# A nanobody against the helical face of a bacterial carrier domain

The target was a carrier domain-containing protein from *Ruminococcus* sp., and the binder was a nanobody. Carrier domains typically hold their cargo on a flexible arm attached to a conserved serine. The site considered here posed a mixed chemical problem. Its centre was greasy, lined by the target's Met35, Met38, Met42, Phe28 and Phe57, with Ala37 and the small polar Ser34 among them. Around this lay charged groups: Lys39 on one side, and the acids Glu46, Glu50, Asp54 and Glu58 elsewhere. A binder therefore had to cover apolar surface while placing its polar and charged groups where they could be answered.

Both the structures and the effects described below were computed, the effects being judged from the predicted binding interface; nothing was measured, and whether any design truly binds is unknown.

Target sequence: MTDTEKKVFDVWAEVFERDDFGIDDDFFEIGGDSMKAMKIYMRLTENIAEVNIDDFFESLTIRSIAEVIDKKYSKGDE

Starting nanobody sequence: QVQLVETGGGLVQPGGSLRLSCTASGFTFDKAVMTWYRQAPGKQRELVAVIDFSDDDTNYTDSVRGRFTISRDNTKNMVYLQMNSLKPEDTAVYYCNVAFNKSWGQGTQVTVSS

Structure prediction before any mutation:
């Protein structure tokens, strides 16, 4: 897992209250719903990167949202 | 055809309060997760509050937690945002939406200035 994938994974794990999924698992298939999506988005934008909502809605796996973050949004330490 | 109409914005002094209202139509409101976003000048629109259809599950961004309260009235198809202890940093256009909907209302301007 990349650094960004690890951060996104941790947000998903906190919101789902479990960690028995992988970075290629589909959000809805593992039990995602609208409320979980909005909670994840909120924490993602606070702690990882200011991803716009449209990019978030098009990214249904940890891998896909991490790729969007690394390509379009850089929330580096500096 | 989702329709969202935000009202209740205005000019207020720091420390003041405002209550925003959102009238929603074009979807099954009592089964929808409703949201409030805001967009300050030069910034992207940010999600600030979310409420589940049951009214008992809410979440807030850290910057507004404890100051803003999202609520809903399923008999009127309305969502509210009670904003207390307002700060200049809260100045923005505020938008309501339903989760996953990609269209936006006109929003309502909130300006916090002395």
């Amino acid at each position: 897992m990349t650094d960004t994938e690890k951060k996104v994974f941790d947000v998903w794990a906190e919101v789902f209250e479990r960690d028995d999924f992988g970075i290629d698992d589909d959000f809805f298939e593992i039990g995602g719903d609208s409320m979980k999506a909005m909670k994840i988005y909120m924490r993602l934008t606070e702690n990882i990167a200011e991803v716009n909502i449209d990019d978030f809605f098009e990214s249904l796996t940890i891998r896909s949202i991490a790729e969007v973050i690394d390509k379009k949004y850089s929330k580096g330490d500096e | 055809q989702v329709q969202l109409v935000e009202t209740g914005g205005g000019l207020v002094q720091p420390g003041g309060s405002l209550r925003l209202s959102c009238t929603a139509s074009g979807f099954t409101f009592d089964k929808a997760v409703m949201t409030w976003y805001r967009q300050a000048p030069g910034k992207q629109r940010e999600l600030v509050a979310v409420i589940d259809f049951s009214d008992d599950d809410t979440n807030y961004t850290d910057s507004v937690r404890g100051r803003f309260t999202i609520s809903r009235d399923n008999t009127k198809n309305m969502v509210y945002l009670q904003m207390n202890s307002l700060k200049p940093e809260d100045t923005a256009v505020y938008y309501c939406n339903v989760a996953f909907n990609k269209s936006w209302g006109q929003g309502t301007q909130v300006t916090v200035s002395s």

Residues are numbered sequentially along each chain, not by an antibody scheme. Each design was built on the incumbent, the best design up to that point, which at the outset was the starting nanobody.

1. The first mutation was F100Y, in CDR3. The binder's Phe100 lay against the target's Phe28, Ser34, Ala37 and Phe57. The predicted effect on the binder's hold on the target was neither tighter nor looser, and the incumbent stayed. Tyr100 kept all four contacts and formed no new hydrogen bond. The added hydroxyl probably brought little because it found no partner, while the aromatic ring went on doing the same work.

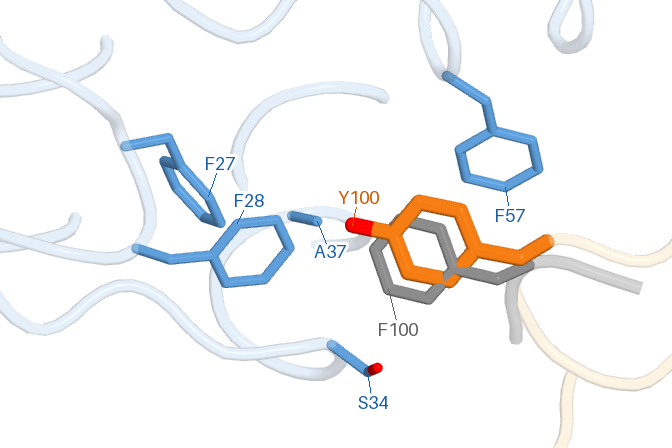
Close-up of F100Y, with the old side chain in gray, the new one in orange, and the target's Phe27, Phe28, Ser34, Ala37 and Phe57 in blue. Each close-up shows one of several predicted models, with close polar atoms joined by dashes; only those that persist from model to model count as bonds in the text.

2. The second design carried D52I, in CDR2. The binder's Asp52 rested against the target's Met35, with no charged partner on the target. Given D52I, the variant was expected to fall far short of the incumbent in binding the target, and it was set aside. The model gave no reliable placement for the variant, so its contacts could not be read. An apolar side chain beside a methionine might have seemed suitable, and the known contacts do not explain the size of the loss.

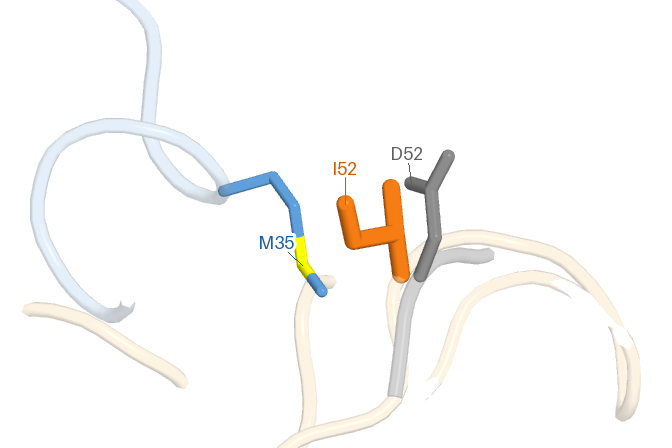
Close-up of D52I, the variant laid onto the earlier design's pose, with the target's Met35.

3. The third mutation was D30S, in CDR1. The binder's Asp30 made no lasting contact with the target. The exchange merited attention because it was predicted to leave binding essentially unmoved, and the incumbent was retained. Ser30 made no lasting contact either. Removing a negative charge here probably mattered little because the position lay outside the working interface.

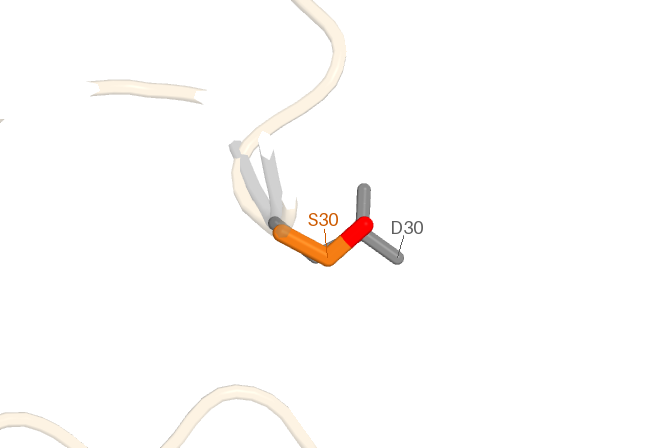
Close-up of D30S, where no target residue is close enough to be drawn.

4. The fourth design carried T58D, in CDR2. The binder's Thr58 only grazed the target's Met35. T58D was predicted to leave the nanobody an equally good binder, so the starting design remained the incumbent. Asp58 grazed Met35 in the same way. The neighbouring Asp57 lost its packing against Met35 but kept its salt bridge with the target's Lys39, and that retained charge pairing may be why the change cost so little.

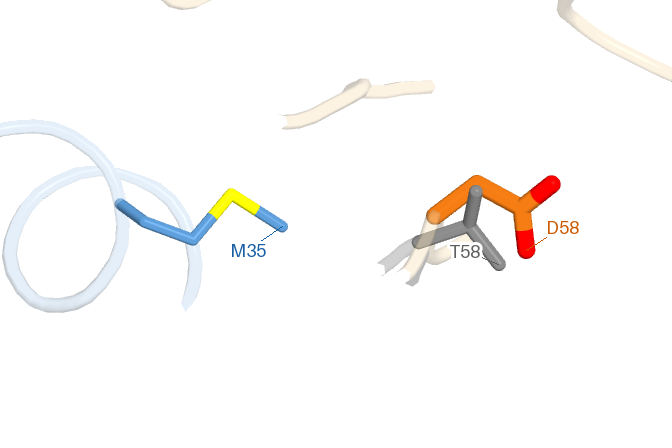
Close-up of T58D, with the target's Met35.

5. The fifth design joined D55T/A99V. The binder's Asp55, in CDR2, had no lasting contact with the target, whereas Ala99, in CDR3, packed against Met38. The predicted effect on the hold on the target was neither tighter nor looser, and neither mutation was carried forward. Thr55 remained without a contact. Val99 kept Met38 and added Ser34 and Phe57, while the binder's Phe100 lost Ala37. The gain in apolar contact at 99 may have been offset elsewhere, but the pair cannot be separated here.

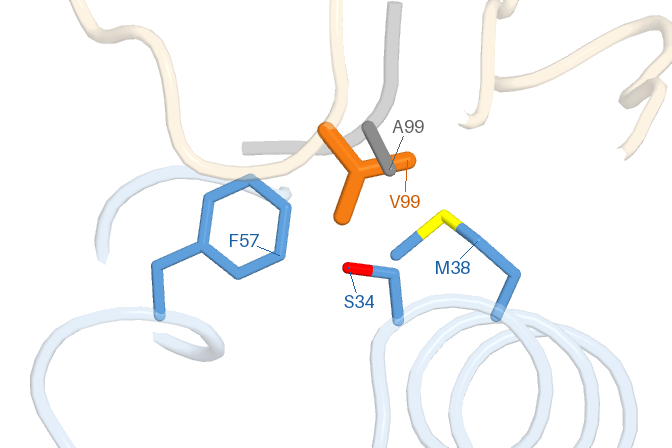
Close-up of A99V, with the target's Ser34, Met38 and Phe57.

6. The sixth design joined V50W/K102Y. The binder's Val50, in CDR2, packed against the target's Met35 and Met38; its Lys102, in CDR3, only brushed Asp54 and Glu58. Given V50W/K102Y, the variant was expected to fall short of the incumbent in binding the target, and the starting design was kept. Trp50 reached Met42 as well, Tyr102 packed on Phe57 and Glu58 and hydrogen-bonded to the backbone of Phe57, and the binder's Trp104 gained Ile53. Against this, Asp57 lost its salt bridge with Lys39, the backbone of Asp62 lost its hydrogen bond to Glu46, and Phe100 lost Ser34. The larger side chains may have gained surface at the expense of these polar links; which mutation was responsible is unresolved.

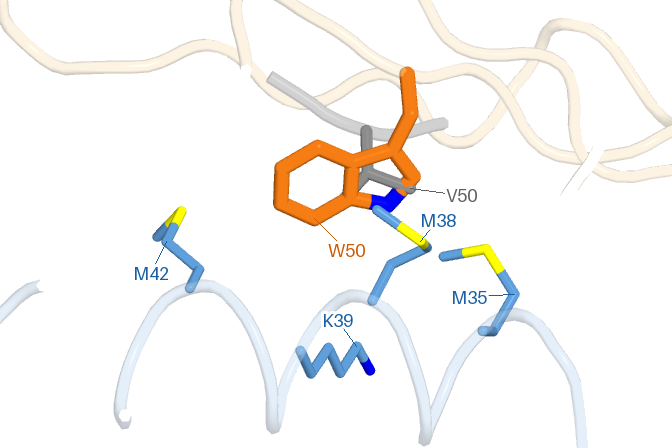
Close-up of V50W, with the target's Met35, Met38, Lys39 and Met42.

7. The seventh design joined D57E/F100W. The binder's Asp57, in CDR2, packed on the target's Met35 and paired with Lys39; Phe100, in CDR3, covered Phe28, Ser34, Ala37 and Phe57. The pair deserved notice because it was predicted to improve binding to the target, and both mutations entered the incumbent. Glu57 preserved the packing and the salt bridge. Trp100 held the same four residues and added a hydrogen bond to Ser34, while the binder's Asn59 gained one to Arg43. A plausible reason is that tryptophan combined a broad aromatic surface with a polar group, though the design did not isolate its share from that of Glu57.

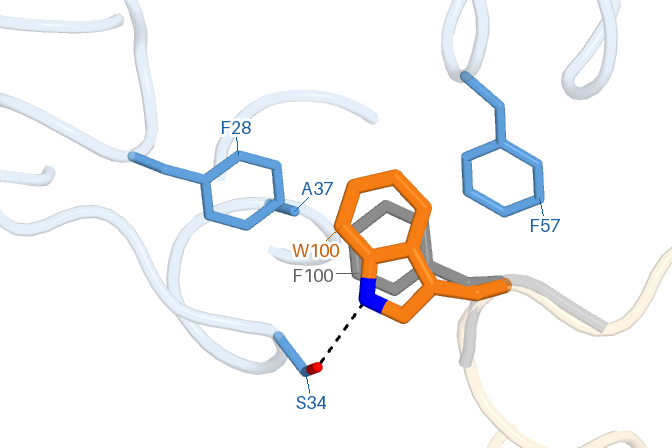
Close-up of F100W, with the target's Phe28, Ser34, Ala37 and Phe57.

8. The eighth design added T58M/A99Q to that incumbent. The binder's Thr58 only skimmed the target's Met35, and Ala99 packed on Met38. T58M/A99Q was predicted to leave the nanobody a far weaker binder, and the incumbent was unchanged. Met58 still only skimmed Met35. Gln99 exchanged Met38 for Ser34, Asn59 lost its hydrogen bond to Arg43, and Thr61 gave up packing on Met42 and Glu46 while gaining a hydrogen bond to Glu46. A polar side chain at 99 probably suited the greasy surface around Met38 poorly, but T58M may have contributed.

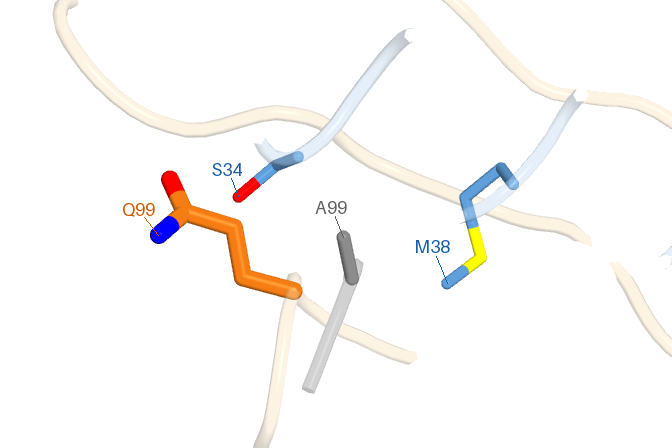
Close-up of A99Q, with the target's Ser34 and Met38.

9. The ninth design joined V33L/T58D. The binder's Val33, in CDR1, packed on the target's Ser34 and Met35, and Thr58 made a marginal contact with Met35. The predicted effect on the hold on the target was much looser, and neither mutation was kept. Leu33 retained both of valine's contacts, and Val50 gained Met42, but Asp58 lost its marginal contact. Thr35 and Ala99 both lost Met38, and Asn59 lost its hydrogen bond to Arg43. Since T58D alone had been neutral in the starting design, the longer leucine is the likelier cause, perhaps through its size; the different background leaves this open.

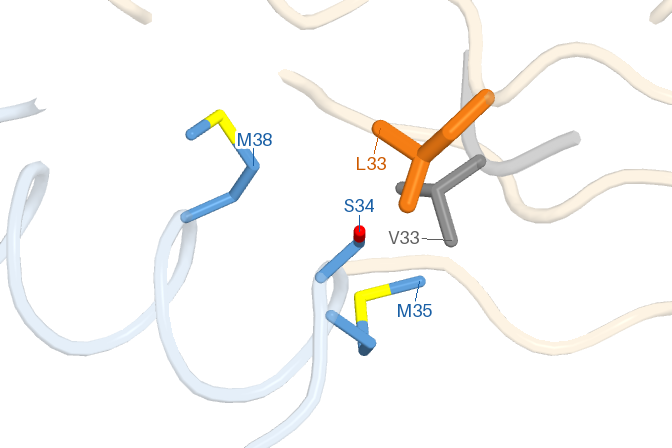
Close-up of V33L, with the target's Ser34, Met35 and Met38.

10. The tenth mutation was V33N, again in CDR1, where the binder's Val33 packed on the target's Ser34 and Met35. Given V33N, the variant was expected to fall far short of the incumbent in binding the target, and valine was retained. No dependable pose emerged, so new contacts could not be assigned. The likely reason is polarity: asparagine replaced an apolar side chain beside Met35.

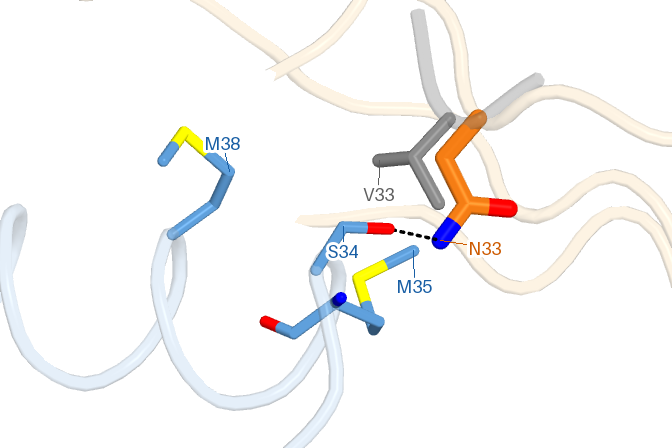
Close-up of V33N, with the target's Ser34, Met35 and Met38.

11. The eleventh design joined A99R/W100M, two neighbours in CDR3. The binder's Ala99 packed on the target's Met38; Trp100 packed on Phe28, Ser34, Ala37 and Phe57 and hydrogen-bonded to Ser34. The pair was instructive because it was predicted to impair binding severely, and the incumbent stood. The model could not settle on a pose, leaving no contacts to compare. Placing a charge at 99 and removing the aromatic ring at 100 both seem unfavourable in this apolar setting, but their separate costs are unknown.

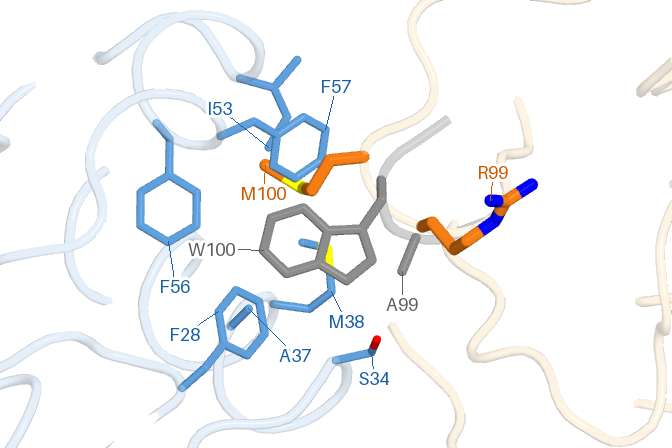
Close-up of A99R/W100M, the variant laid onto the earlier design's pose, with the target's Phe28, Ser34, Ala37, Met38, Ile53, Phe56 and Phe57.

12. The twelfth design carried A99V alone, on the incumbent with Glu57 and Trp100. The binder's Ala99 packed on the target's Met38. A99V was predicted to leave the nanobody a stronger binder, and Val99 was carried forward. It kept Met38 and added Ser34 and Phe57. The binder's Tyr37 gained Ile53; Asn59 gained Met42 but lost Lys39 and its hydrogen bond to Arg43, and Val33 lost Met35. The extra apolar surface of valine probably outweighed these losses. The same mutation had shown no net gain beside D55T in the starting design, so its benefit may depend on its surroundings.

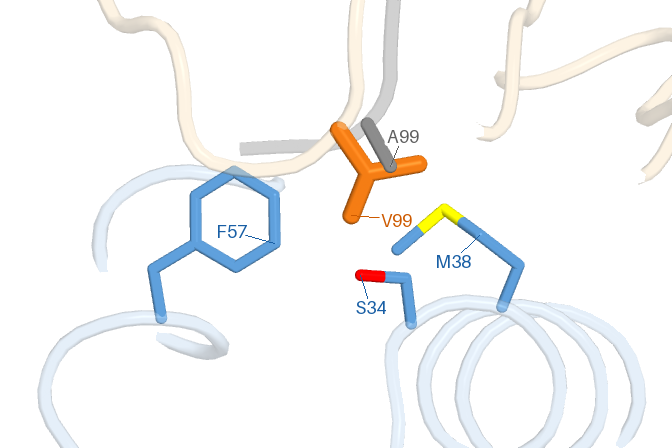
Close-up of A99V, with the target's Ser34, Met38 and Phe57.

13. The thirteenth mutation was W100S, in CDR3. In the incumbent, the binder's Trp100 packed on the target's Phe27, Phe28, Ser34, Ala37 and Phe57 and hydrogen-bonded to Ser34. The predicted effect on the hold on the target was looser, and tryptophan stayed. Ser100 retained only a slight touch on Phe57. The small, polar side chain probably left too much of the aromatic pocket uncovered.

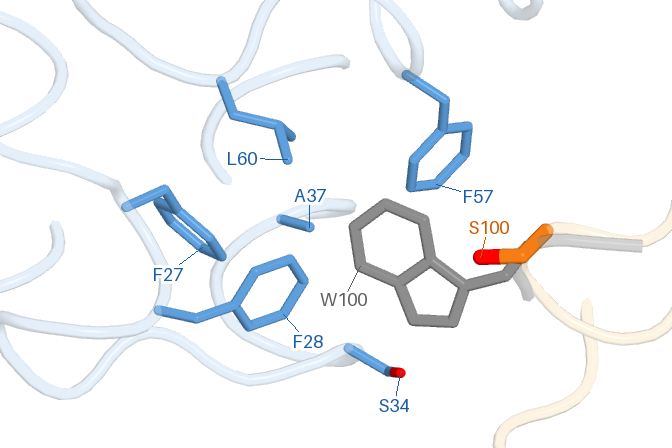
Close-up of W100S, with the target's Phe27, Phe28, Ser34, Ala37, Phe57 and Leu60.

14. The fourteenth mutation was N59V, in CDR2, where the binder's Asn59 packed on the target's Met42. Given N59V, the variant was expected to surpass the incumbent in binding the target, and Val59 was carried forward. It kept Met42 and added Lys39. Elsewhere, Val33 and Asp52 gained packing on Met35, and Thr61 gained a hydrogen bond to Glu46; Trp100 lost its packing on Ser34 but kept the hydrogen bond. An apolar side chain probably matched Met42 better than an amide did.

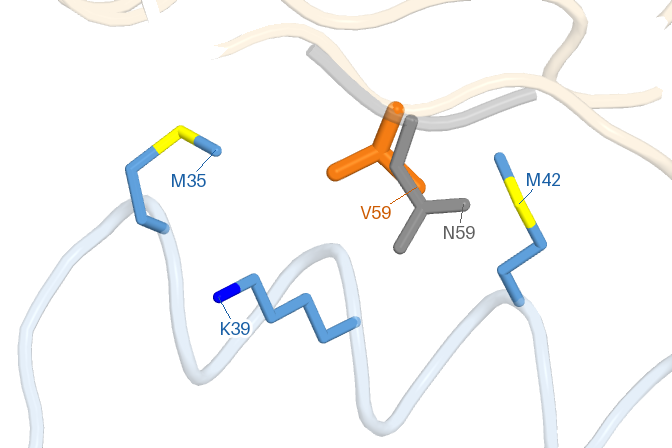
Close-up of N59V, with the target's Met35, Lys39 and Met42.

15. The fifteenth mutation was W100F, in CDR3. The binder's Trp100 packed on the target's Phe28, Ala37 and Phe57 and hydrogen-bonded to Ser34. This single exchange was informative because it was predicted to impair binding to the target, and the incumbent kept its tryptophan. Phe100 packed on Phe28, Ser34, Ala37 and Phe57, but the hydrogen bond was gone. Since aromatic packing largely survived, the lost bond and the smaller ring system are the likely reasons.

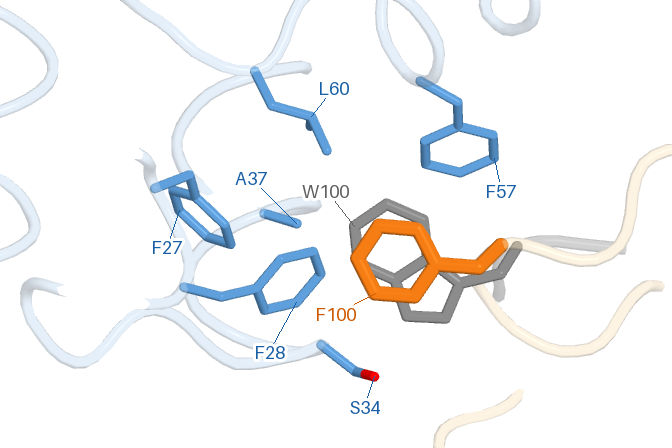
Close-up of W100F, with the target's Phe27, Phe28, Ser34, Ala37, Phe57 and Leu60.

16. The sixteenth mutation was E57V, in CDR2. The binder's Glu57 packed on the target's Met35 and formed a salt bridge with Lys39. E57V was predicted to leave the nanobody a far weaker binder, and glutamate was retained. Val57 scarcely reached Met35 and could not pair with Lys39. Thr61 and the backbone of Asp62 also lost their hydrogen bonds to Glu46, although Trp100 gained Leu60. Loss of the negative charge facing Lys39 is the most likely cause.

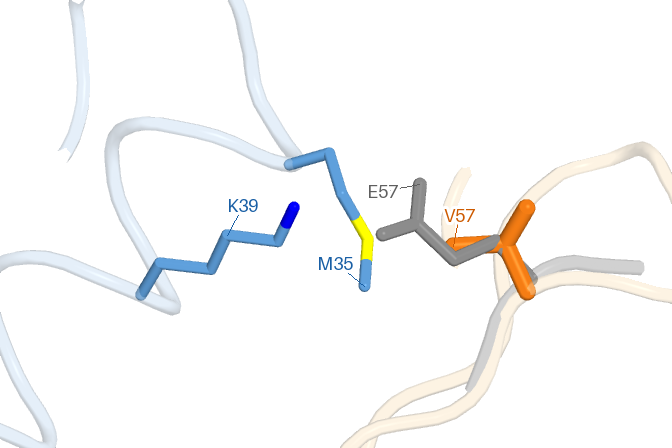
Close-up of E57V, with the target's Met35 and Lys39.

The overall best was the design reached with N59V, carrying D57E/N59V/A99V/F100W relative to the start. It was predicted to bind far better than the starting nanobody, with a confidently modelled interface.

Final nanobody sequence: QVQLVETGGGLVQPGGSLRLSCTASGFTFDKAVMTWYRQAPGKQRELVAVIDFSDDETVYTDSVRGRFTISRDNTKNMVYLQMNSLKPEDTAVYYCNVVWNKSWGQGTQVTVSS

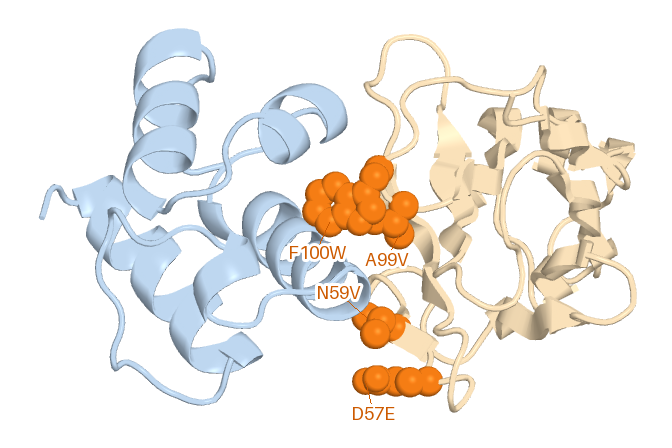
The whole final complex, with the target in pale blue, the binder in pale orange, and the side chains that differ from the start as orange spheres.

Taken together, the predictions favored a binder that covers the target's greasy centre and answers its charges at the edge. Position 100 of the nanobody called for a broad aromatic, best a tryptophan that also hydrogen-bonds to the target's Ser34; phenylalanine was weaker, and serine gave up most of the contact. Position 99 favored a compact apolar residue, with valine better than alanine in the improved background. Glutamine and arginine appeared only in poor pairs, which advises caution without proving either at fault. Position 59 favored valine over asparagine, beside Met42 and Lys39.

At position 57, the predictions favored an acid facing Lys39. Aspartate and glutamate both made the salt bridge, but their relative merit was never isolated; valine lost it. Position 33 was best left as valine against Ser34 and Met35: asparagine was strongly disfavored, and leucine was suspect. Asp52 was also best kept, though the reason remains unclear, and the bulky V50W gave no evidence of benefit in its pair. Positions 30 and 58 tolerated the single changes tried in the starting design and offered little direct grip. The features to avoid were therefore polar substitutions at the apolar core, loss of the acid opposite Lys39, and added bulk that disturbs established polar links.